Side-chain edits in a nanobody against a Brevibacillus DUF1934 protein

Target, a DUF1934 domain-containing protein from Brevibacillus: MQEVQVELTSRHKMYDEWQEDTHQYLGCCTQKGSDWYLTYKEQMEGAGEVNTVWKFSQQSISLLRQGAIQTKQRFQKGETDRTTYHSPHGIFSMEINVYKMKRNDENERPSVIQISYQLWLNEQYAGDHEISLQISWQ

Starting binder, a 116-residue nanobody (VHH): EVQLQASGGGLVQAGGSLRLSCAASRSKFKPFMMGWYRQAPGKQRELVASITVYGITIYPDSVKGRFAISRDNAENTVYLQMNSLKPEDTAVYYCNTSDGFTDFFWGQGTQVTVSS

Modelled complex:
Amino acid sequence: MQEVQVELTSRHKMYDEWQEDTHQYLGCCTQKGSDWYLTYKEQMEGAGEVNTVWKFSQQSISLLRQGAIQTKQRFQKGETDRTTYHSPHGIFSMEINVYKMKRNDENERPSVIQISYQLWLNEQYAGDHEISLQISWQ
Amino acid sequence: EVQLQASGGGLVQAGGSLRLSCAASRSKFKPFMMGWYRQAPGKQRELVASITVYGITIYPDSVKGRFAISRDNAENTVYLQMNSLKPEDTAVYYCNTSDGFTDFFWGQGTQVTVSS
Repeated sequence: MQEVQVELTSRHKMYDEWQEDTHQYLGCCTQKGSDWYLTYKEQMEGAGEVNTVWKFSQQSISLLRQGAIQTKQRFQKGETDRTTYHSPHGIFSMEINVYKMKRNDENERPSVIQISYQLWLNEQYAGDHEISLQISWQ
Repeated sequence: EVQLQASGGGLVQAGGSLRLSCAASRSKFKPFMMGWYRQAPGKQRELVASITVYGITIYPDSVKGRFAISRDNAENTVYLQMNSLKPEDTAVYYCNTSDGFTDFFWGQGTQVTVSS
């Protein structure tokens, strides 16, 4: 288990404008077989604490959030994923279609991840979204 | 840093209607999600309605068909039209906004009282 610094940038497009938000966390990385796991805690203002786990596999990346919000998303280019999203605003069915996915490793460890996807909530289009994750190894 | 001003509460007879409003005042904040909650004395706060910037709505069964949520995206304002009000709708009503999936901002509540 190794401590890392994490920078998470989330973007979504509203009215032809991108709106973005960036957060920084202290996280832990662990390798299990060929997979890497990143864990950290998110403090979501007005909602509470979320325990967050990323899994980096050879062909896909998954994101699990548990706590003030709850979801499990699987990202794989060209694939559609269906899940649920539990939030203070209610429970949504969530469908994502990943159309761009980039991963750069540093010394065979995940370092930069970029995921672009289309989002549907309750079967209605909810825009283009991007996640950018930067992991800084010590 | 986001300020939310809820208004439109008051006293109304059963079967009556009220319209609540809540504006998110902050020059660069654009809410992705907005919603209404209520809390009666001695009860937990509960979701009443929510709406995304794209107009996707959620209603619990207790208010479905009676309440309608809407929003004005240009003014960052959310509305709750409450029709066919019942005494059990008596509560403090709160609005909430979110900039996405990570930050949630609560407003001050407005009292709704429905008399029999």

The site spans several target strands and adjoining loops. The binder's CDR2 and nearby framework cover the target's Pro88 to Phe92 segment, CDR1 reaches target His12 and Gln19, and CDR3 lies along target Asp21, Met44 to Ala47 and Tyr85. Residues are numbered sequentially along each chain, not by an antibody scheme. All structures and binding changes described here are computed predictions, not experimental observations.

Trial 1. G100L in the binder's CDR3 is predicted to strengthen binding relative to the starting design. Gly100 has no lasting target contact, whereas Leu100 rests against target Tyr85 and hydrogen-bonds through its backbone to Tyr85 and Arg65. Binder Ser98 also gains a hydrogen bond to target His89. Leucine plausibly supplies nonpolar surface for the tyrosine ring while restraining a flexible loop. This variant becomes the current lead.

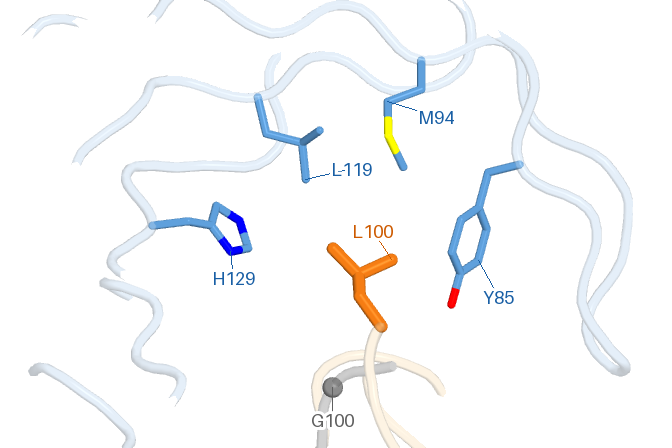
G100L near target Tyr85, Met94, Leu119 and His129, with the old binder overlaid on the new pose, the old residue gray, the new one orange and target residues blue. These views use one predicted model apiece and draw its polar contacts as dashes; the text goes by what most predictions agree on, which may be fewer bonds.

Trial 2. Introducing F29Y in CDR1 is expected to raise binding. Both rings lie against target Gln19, and the added hydroxyl shows no new bond to the target, so the local contacts do not explain the gain. Farther away, binder Phe101 trades target Ser10 and Ile131 for Arg65, Ile69 and Tyr85, while binder Leu100 loses its bond to Arg65. The edit is carried forward.

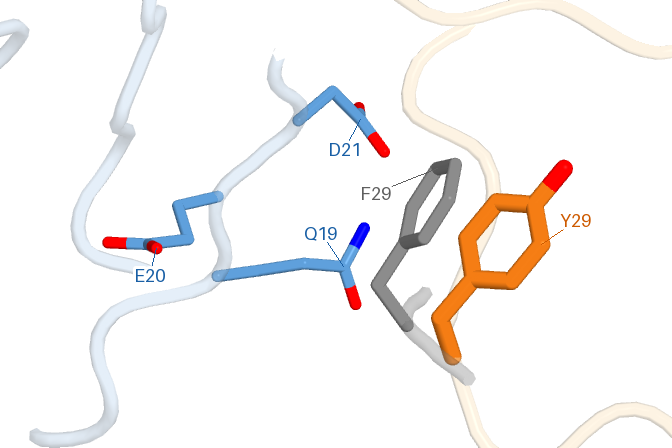
F29Y beside target Gln19, Glu20 and Asp21.

Trial 3. There is reason to expect that I58Q in CDR2 with T102A in CDR3 makes binding weaker. Ile58 touches target Gly90 and Phe92; the polar Gln58 keeps Phe92, loses Gly90 and hydrogen-bonds to the Ile91 backbone. Thr102 only grazes target His23, Glu42 and Met44, while Ala102 settles against His23. Binder Phe101 also leaves target Ile69 and Tyr85. Lost packing may outweigh the new bond, but neither edit can be singled out, and neither is kept.

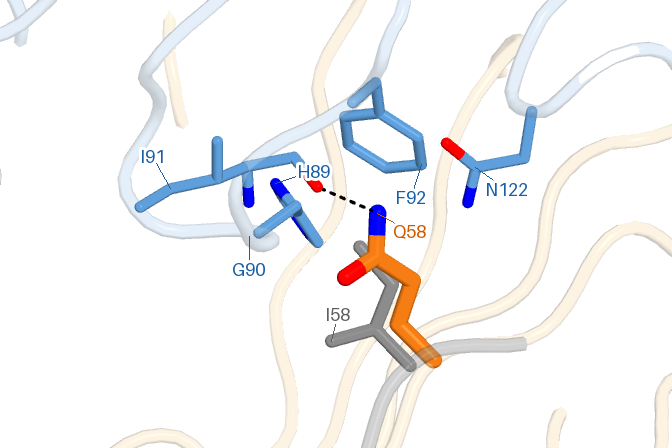
I58Q with target His89 to Phe92 and Asn122.

Trial 4. Benchmarked against the current lead, the CDR2 variant Y54I ranks far lower for predicted binding. Tyr54 hydrogen-bonds to the backbone of target Lys13 and covers Ala126 and Gly127. Ile54 meets Met14, Gln124 and Ala126 but has no hydroxyl to make that bond, which may account for part of the loss. Binder Phe101 also parts from target Arg65 and Ile69. The current lead stands.

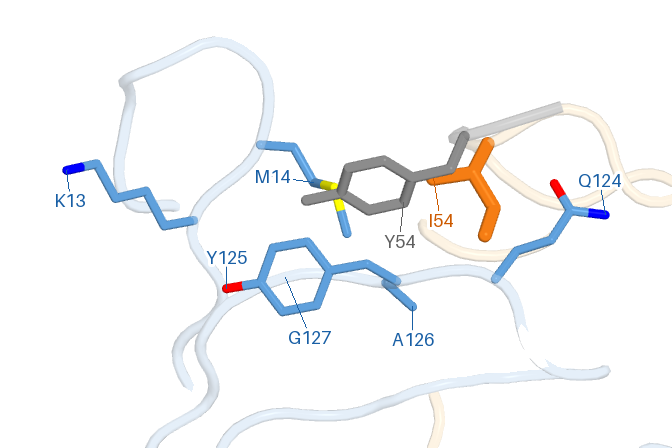
Y54I among target Lys13, Met14 and Gln124 to Gly127.

Trial 5. K30R in the binder's CDR1 weakens computed binding. Arg30 retains the lysine's charge, its contact with target Met14 and its backbone hydrogen bond to Gln19, and adds another to His12. In the framework, binder Trp106 loses its bond to the backbone of target Gly46. That loss may contribute, since the contacts at position 30 offer no explanation. Lys30 stays.

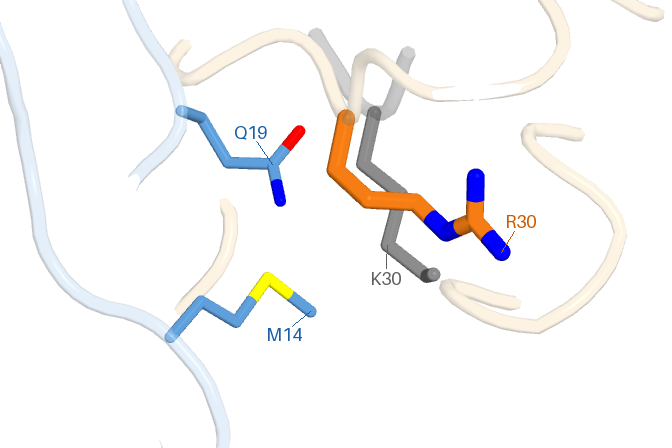
K30R next to target Met14 and Gln19.

Trial 6. Introducing Y29Q in CDR1 and D103Y in CDR3 is predicted to lower binding. Gln29 exchanges the ring's contact with target Gln19 for contact with Glu20 and a hydrogen bond to its backbone. Tyr103 removes a negative charge near target Asp21, but merely leans on His23, to which Asp103 hydrogen-bonds. Binder Phe101 also loses target Arg65 and Ile69. The cost cannot be divided between the edits, and both are dropped.

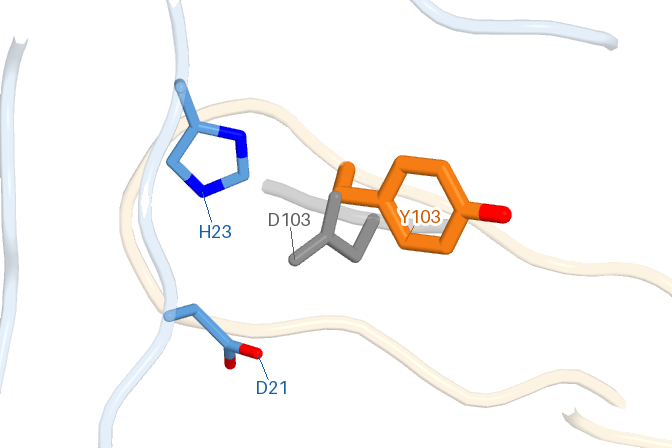
D103Y with target Asp21 and His23.

Trial 7. There is reason to expect that Y54I in CDR2 with D99K in CDR3 makes binding stronger. Ile54 again gives up the bond to target Lys13 and touches Met14, Gln124 and Ala126. Asp99 sits near the like-charged target Asp21, whereas Lys99 lies against it. Because Y54I alone does far worse on the same background in trial 4, the gain points to D99K. Replacing repulsion with a complementary charge is the likely reason, although no salt bridge appears. Both edits enter the current lead.

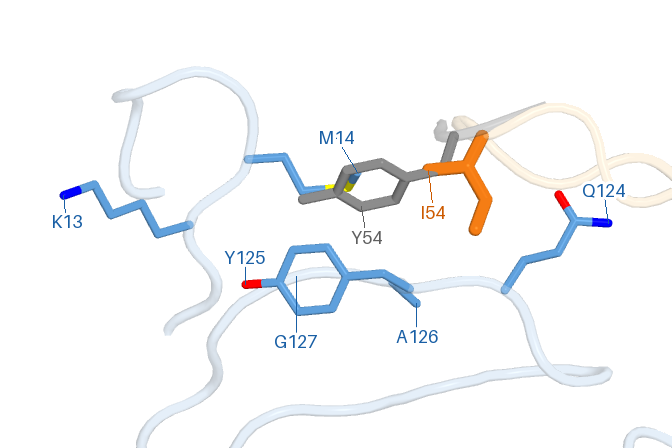
Y54I and the surrounding target residues Lys13, Met14 and Gln124 to Gly127.

Trial 8. Against the current lead, the variant with I58P in CDR2 and S98R in CDR3 ranks far lower for modelled binding. In the lead, Ile58 contacts target Gly90 and Phe92, and Ser98 hydrogen-bonds to target His89. The variant cannot be placed reliably on the target, so its contacts are unknown. Proline could distort the backbone and arginine could crowd a space that suits serine, but both ideas are conjecture. Neither edit is kept.

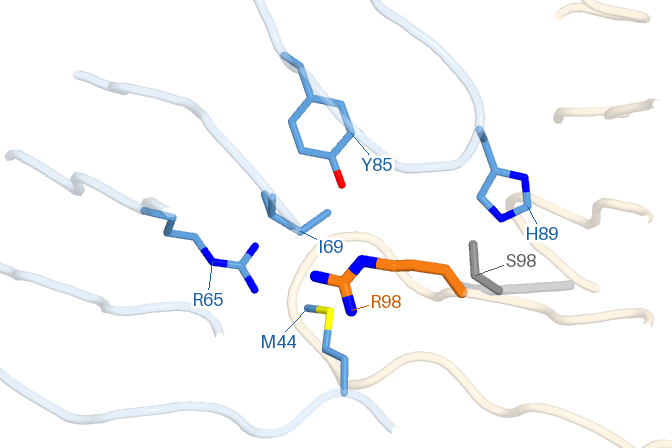
S98R with target Met44, Arg65, Ile69, Tyr85 and His89.

Trial 9. K30R in CDR1, now made on the lead carrying Ile54 and Lys99, leaves predicted binding about as it is. Lys30 rests on target Gln19, while Arg30 forms a salt bridge with Glu17 instead. The ion pair may only repay the lost contact and the cost of shedding water. Arginine helps on neither background, and Lys30 is retained.

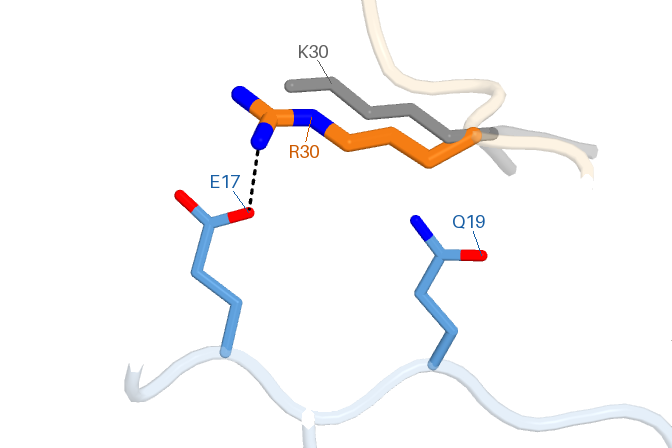
K30R near target Glu17 and Gln19.

Trial 10. Introducing K30R in CDR1 with F101I in CDR3 is expected to lower binding sharply. Where Lys30 rests on target Gln19, Arg30 only brushes it and Tyr15. Phe101 contacts target Ile69, Tyr85 and Met94; Ile101 keeps the first two but swaps Met94 for Arg65. Since K30R alone is roughly neutral on this lead, F101I is the likelier cause. The pair is discarded.

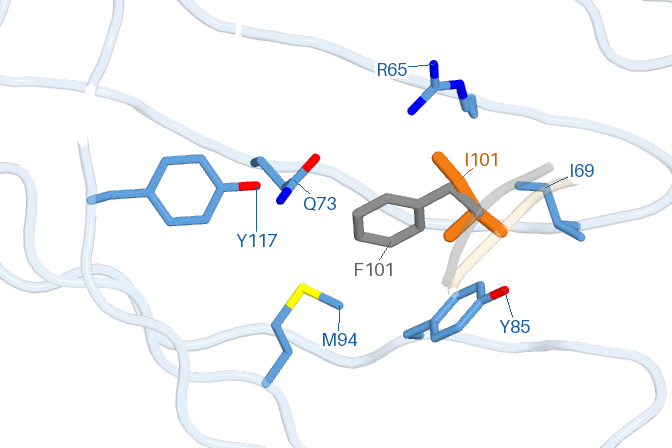
F101I among target Arg65, Ile69, Gln73, Tyr85, Met94 and Tyr117.

Trial 11. There is reason to expect that K99H with F101R, both in CDR3, makes binding much weaker. His99, shorter than lysine and probably mostly uncharged, scarcely reaches target Asp21. Arg101 abandons the phenylalanine's partners, touches target Ile131 and hydrogen-bonds to Gln73 and, through its backbone, Arg65. It also brings its positive charge close to that of Arg65. Repulsion and lost nonpolar packing may outweigh the new bonds, though either edit could contribute. The current lead is unchanged.

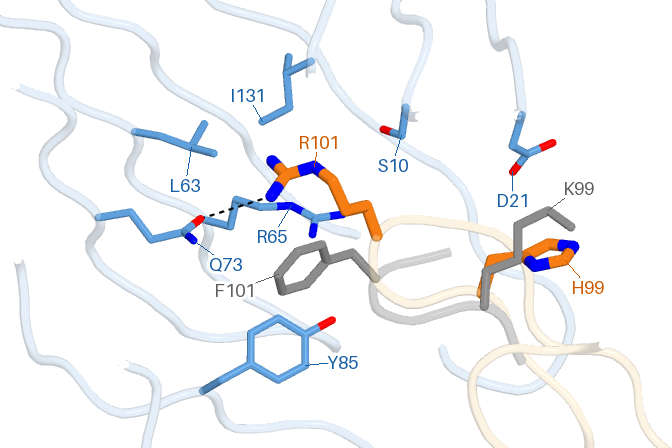
F101R and K99H with target residues including Asp21, Arg65, Gln73, Tyr85 and Ile131.

Trial 12. Benchmarked against the current lead, F101I alone ranks far lower for predicted binding. As in trial 10, Ile101 touches target Arg65, Ile69 and Tyr85 but not Met94. Its CDR3 neighbours Leu100 and Thr102 lose their respective contacts with target Tyr85 and His23, and a new salt bridge from binder Lys99 to target Asp21 does not compensate. This edit therefore suffices for a large loss, probably because a short, branched side chain cannot fill the space of a flat ring. Phe101 stays.

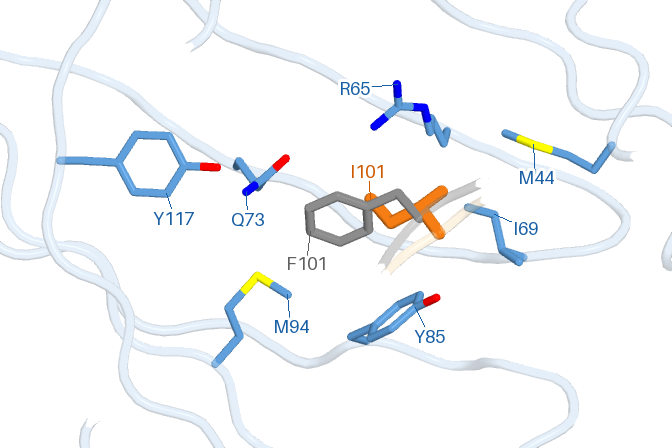
F101I with target residues including Met44, Arg65, Ile69, Tyr85 and Met94.

Trial 13. I58F in the binder's CDR2, paired with F104H in CDR3, weakens modelled binding. Phe58 keeps the isoleucine's contact with target Gly90 but loses Phe92. Phe104 spreads across target Met44, Gly46, Ala47, Ile69, Pro88 and His89; the smaller, more polar His104 gives up Met44, Ile69 and His89 while adding a backbone-to-backbone hydrogen bond with Glu45. Reduced packing at either position could be responsible, and neither edit is carried forward.

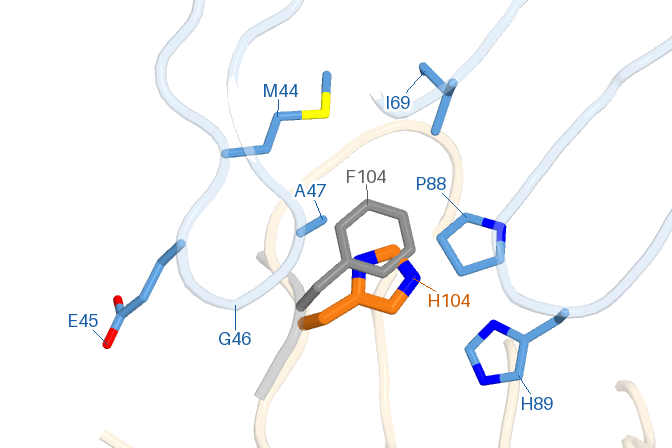
F104H beside target Met44 to Ala47, Ile69, Pro88 and His89.

Trial 14. Introducing S98Y and K99H in CDR3 is predicted to lower binding greatly. Tyr98 replaces the serine's hydrogen bond to target His89 with one to Tyr85, and presses against Met44, Ile69, Tyr85 and His89. His99 leaves target Asp21 to bond with His12. Binder Tyr37 also loses a hydrogen bond to target His89, and binder Asn96 its packing there. Disturbance around His89, loss of the positive charge or both may outweigh the added contacts. Both edits are dropped.

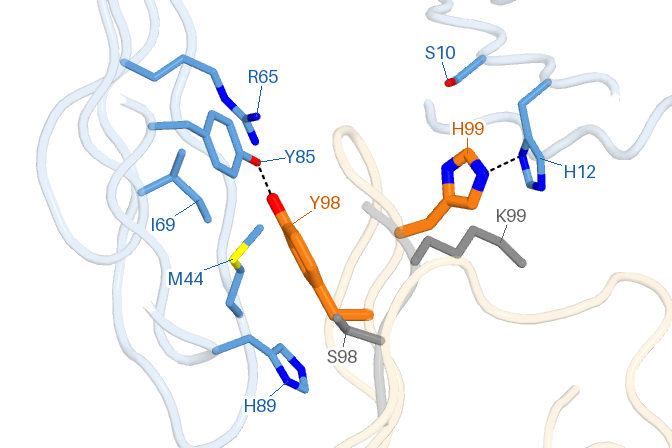
S98Y and K99H with target residues including His12, Met44, Ile69, Tyr85 and His89.

Trial 15. There is reason to expect that F32E with G35Y, both in CDR1, makes binding much weaker. In the current lead, Phe32 lies against target Leu121, and Gly35 makes only glancing contact with target His89. No dependable bound arrangement emerges for the variant, so contacts cannot explain the result. A carboxylate may suit the leucine surface poorly, and a tyrosine may not fit where glycine sits. The current lead stands.

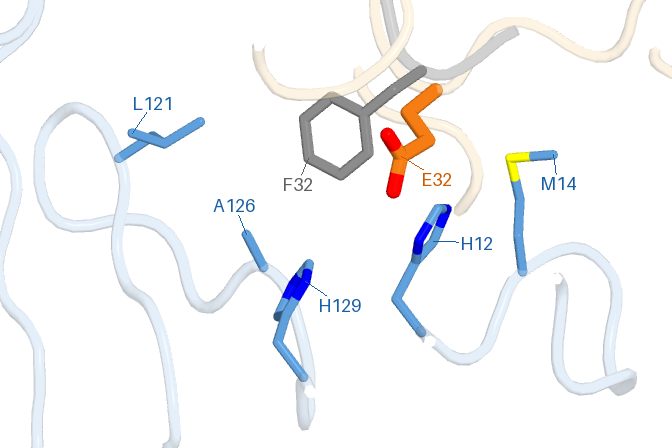
F32E near target His12, Met14, Leu121, Ala126 and His129.

The best design overall is the lead from trial 7, carrying F29Y, Y54I, D99K and G100L. Its predicted binding is far better than that of the starting design, and its interface is modelled with confidence.

Final binder: EVQLQASGGGLVQAGGSLRLSCAASRSKYKPFMMGWYRQAPGKQRELVASITVIGITIYPDSVKGRFAISRDNAENTVYLQMNSLKPEDTAVYYCNTSKLFTDFFWGQGTQVTVSS

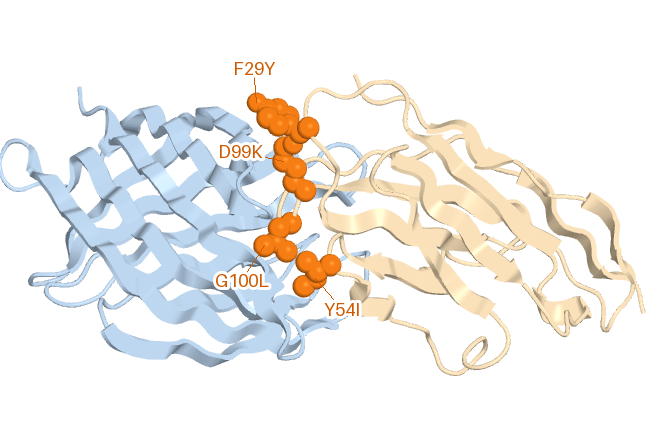
The whole final complex, with the target pale blue, the binder pale orange and side chains that differ from the start as orange spheres.

The predictions favor a binder whose CDR3 brings nonpolar bulk to the target surface around Tyr85: leucine over glycine at position 100, and phenylalanine at 101, where it also reaches target Ile69 and Met94. They favor lysine over aspartate at binder position 99, opposite target Asp21, and tyrosine over phenylalanine at 29, for reasons the contacts leave open. Binder Ile54 is not a demonstrated preference, because the hydrogen-bonding tyrosine does far better in the only direct comparison and is untested alongside Lys99.

The modelled interface also rests on the target's His89 loop, held by hydrogen bonds from binder Tyr37, Ser50, Asn96 and Ser98 and flanked by the nonpolar binder residues Met33, Ile58 and Phe104. Paired edits suggest, without isolating any position, keeping the binder's small polar residue at 98, isoleucine at 58 and phenylalanines at 32 and 104. The predictions argue against shrinking the ring at 101 and against an acid at 99. More tentatively, they disfavor a positive charge beside target Arg65, added bulk around target His89, and hydrogen bonds gained at the expense of nonpolar packing.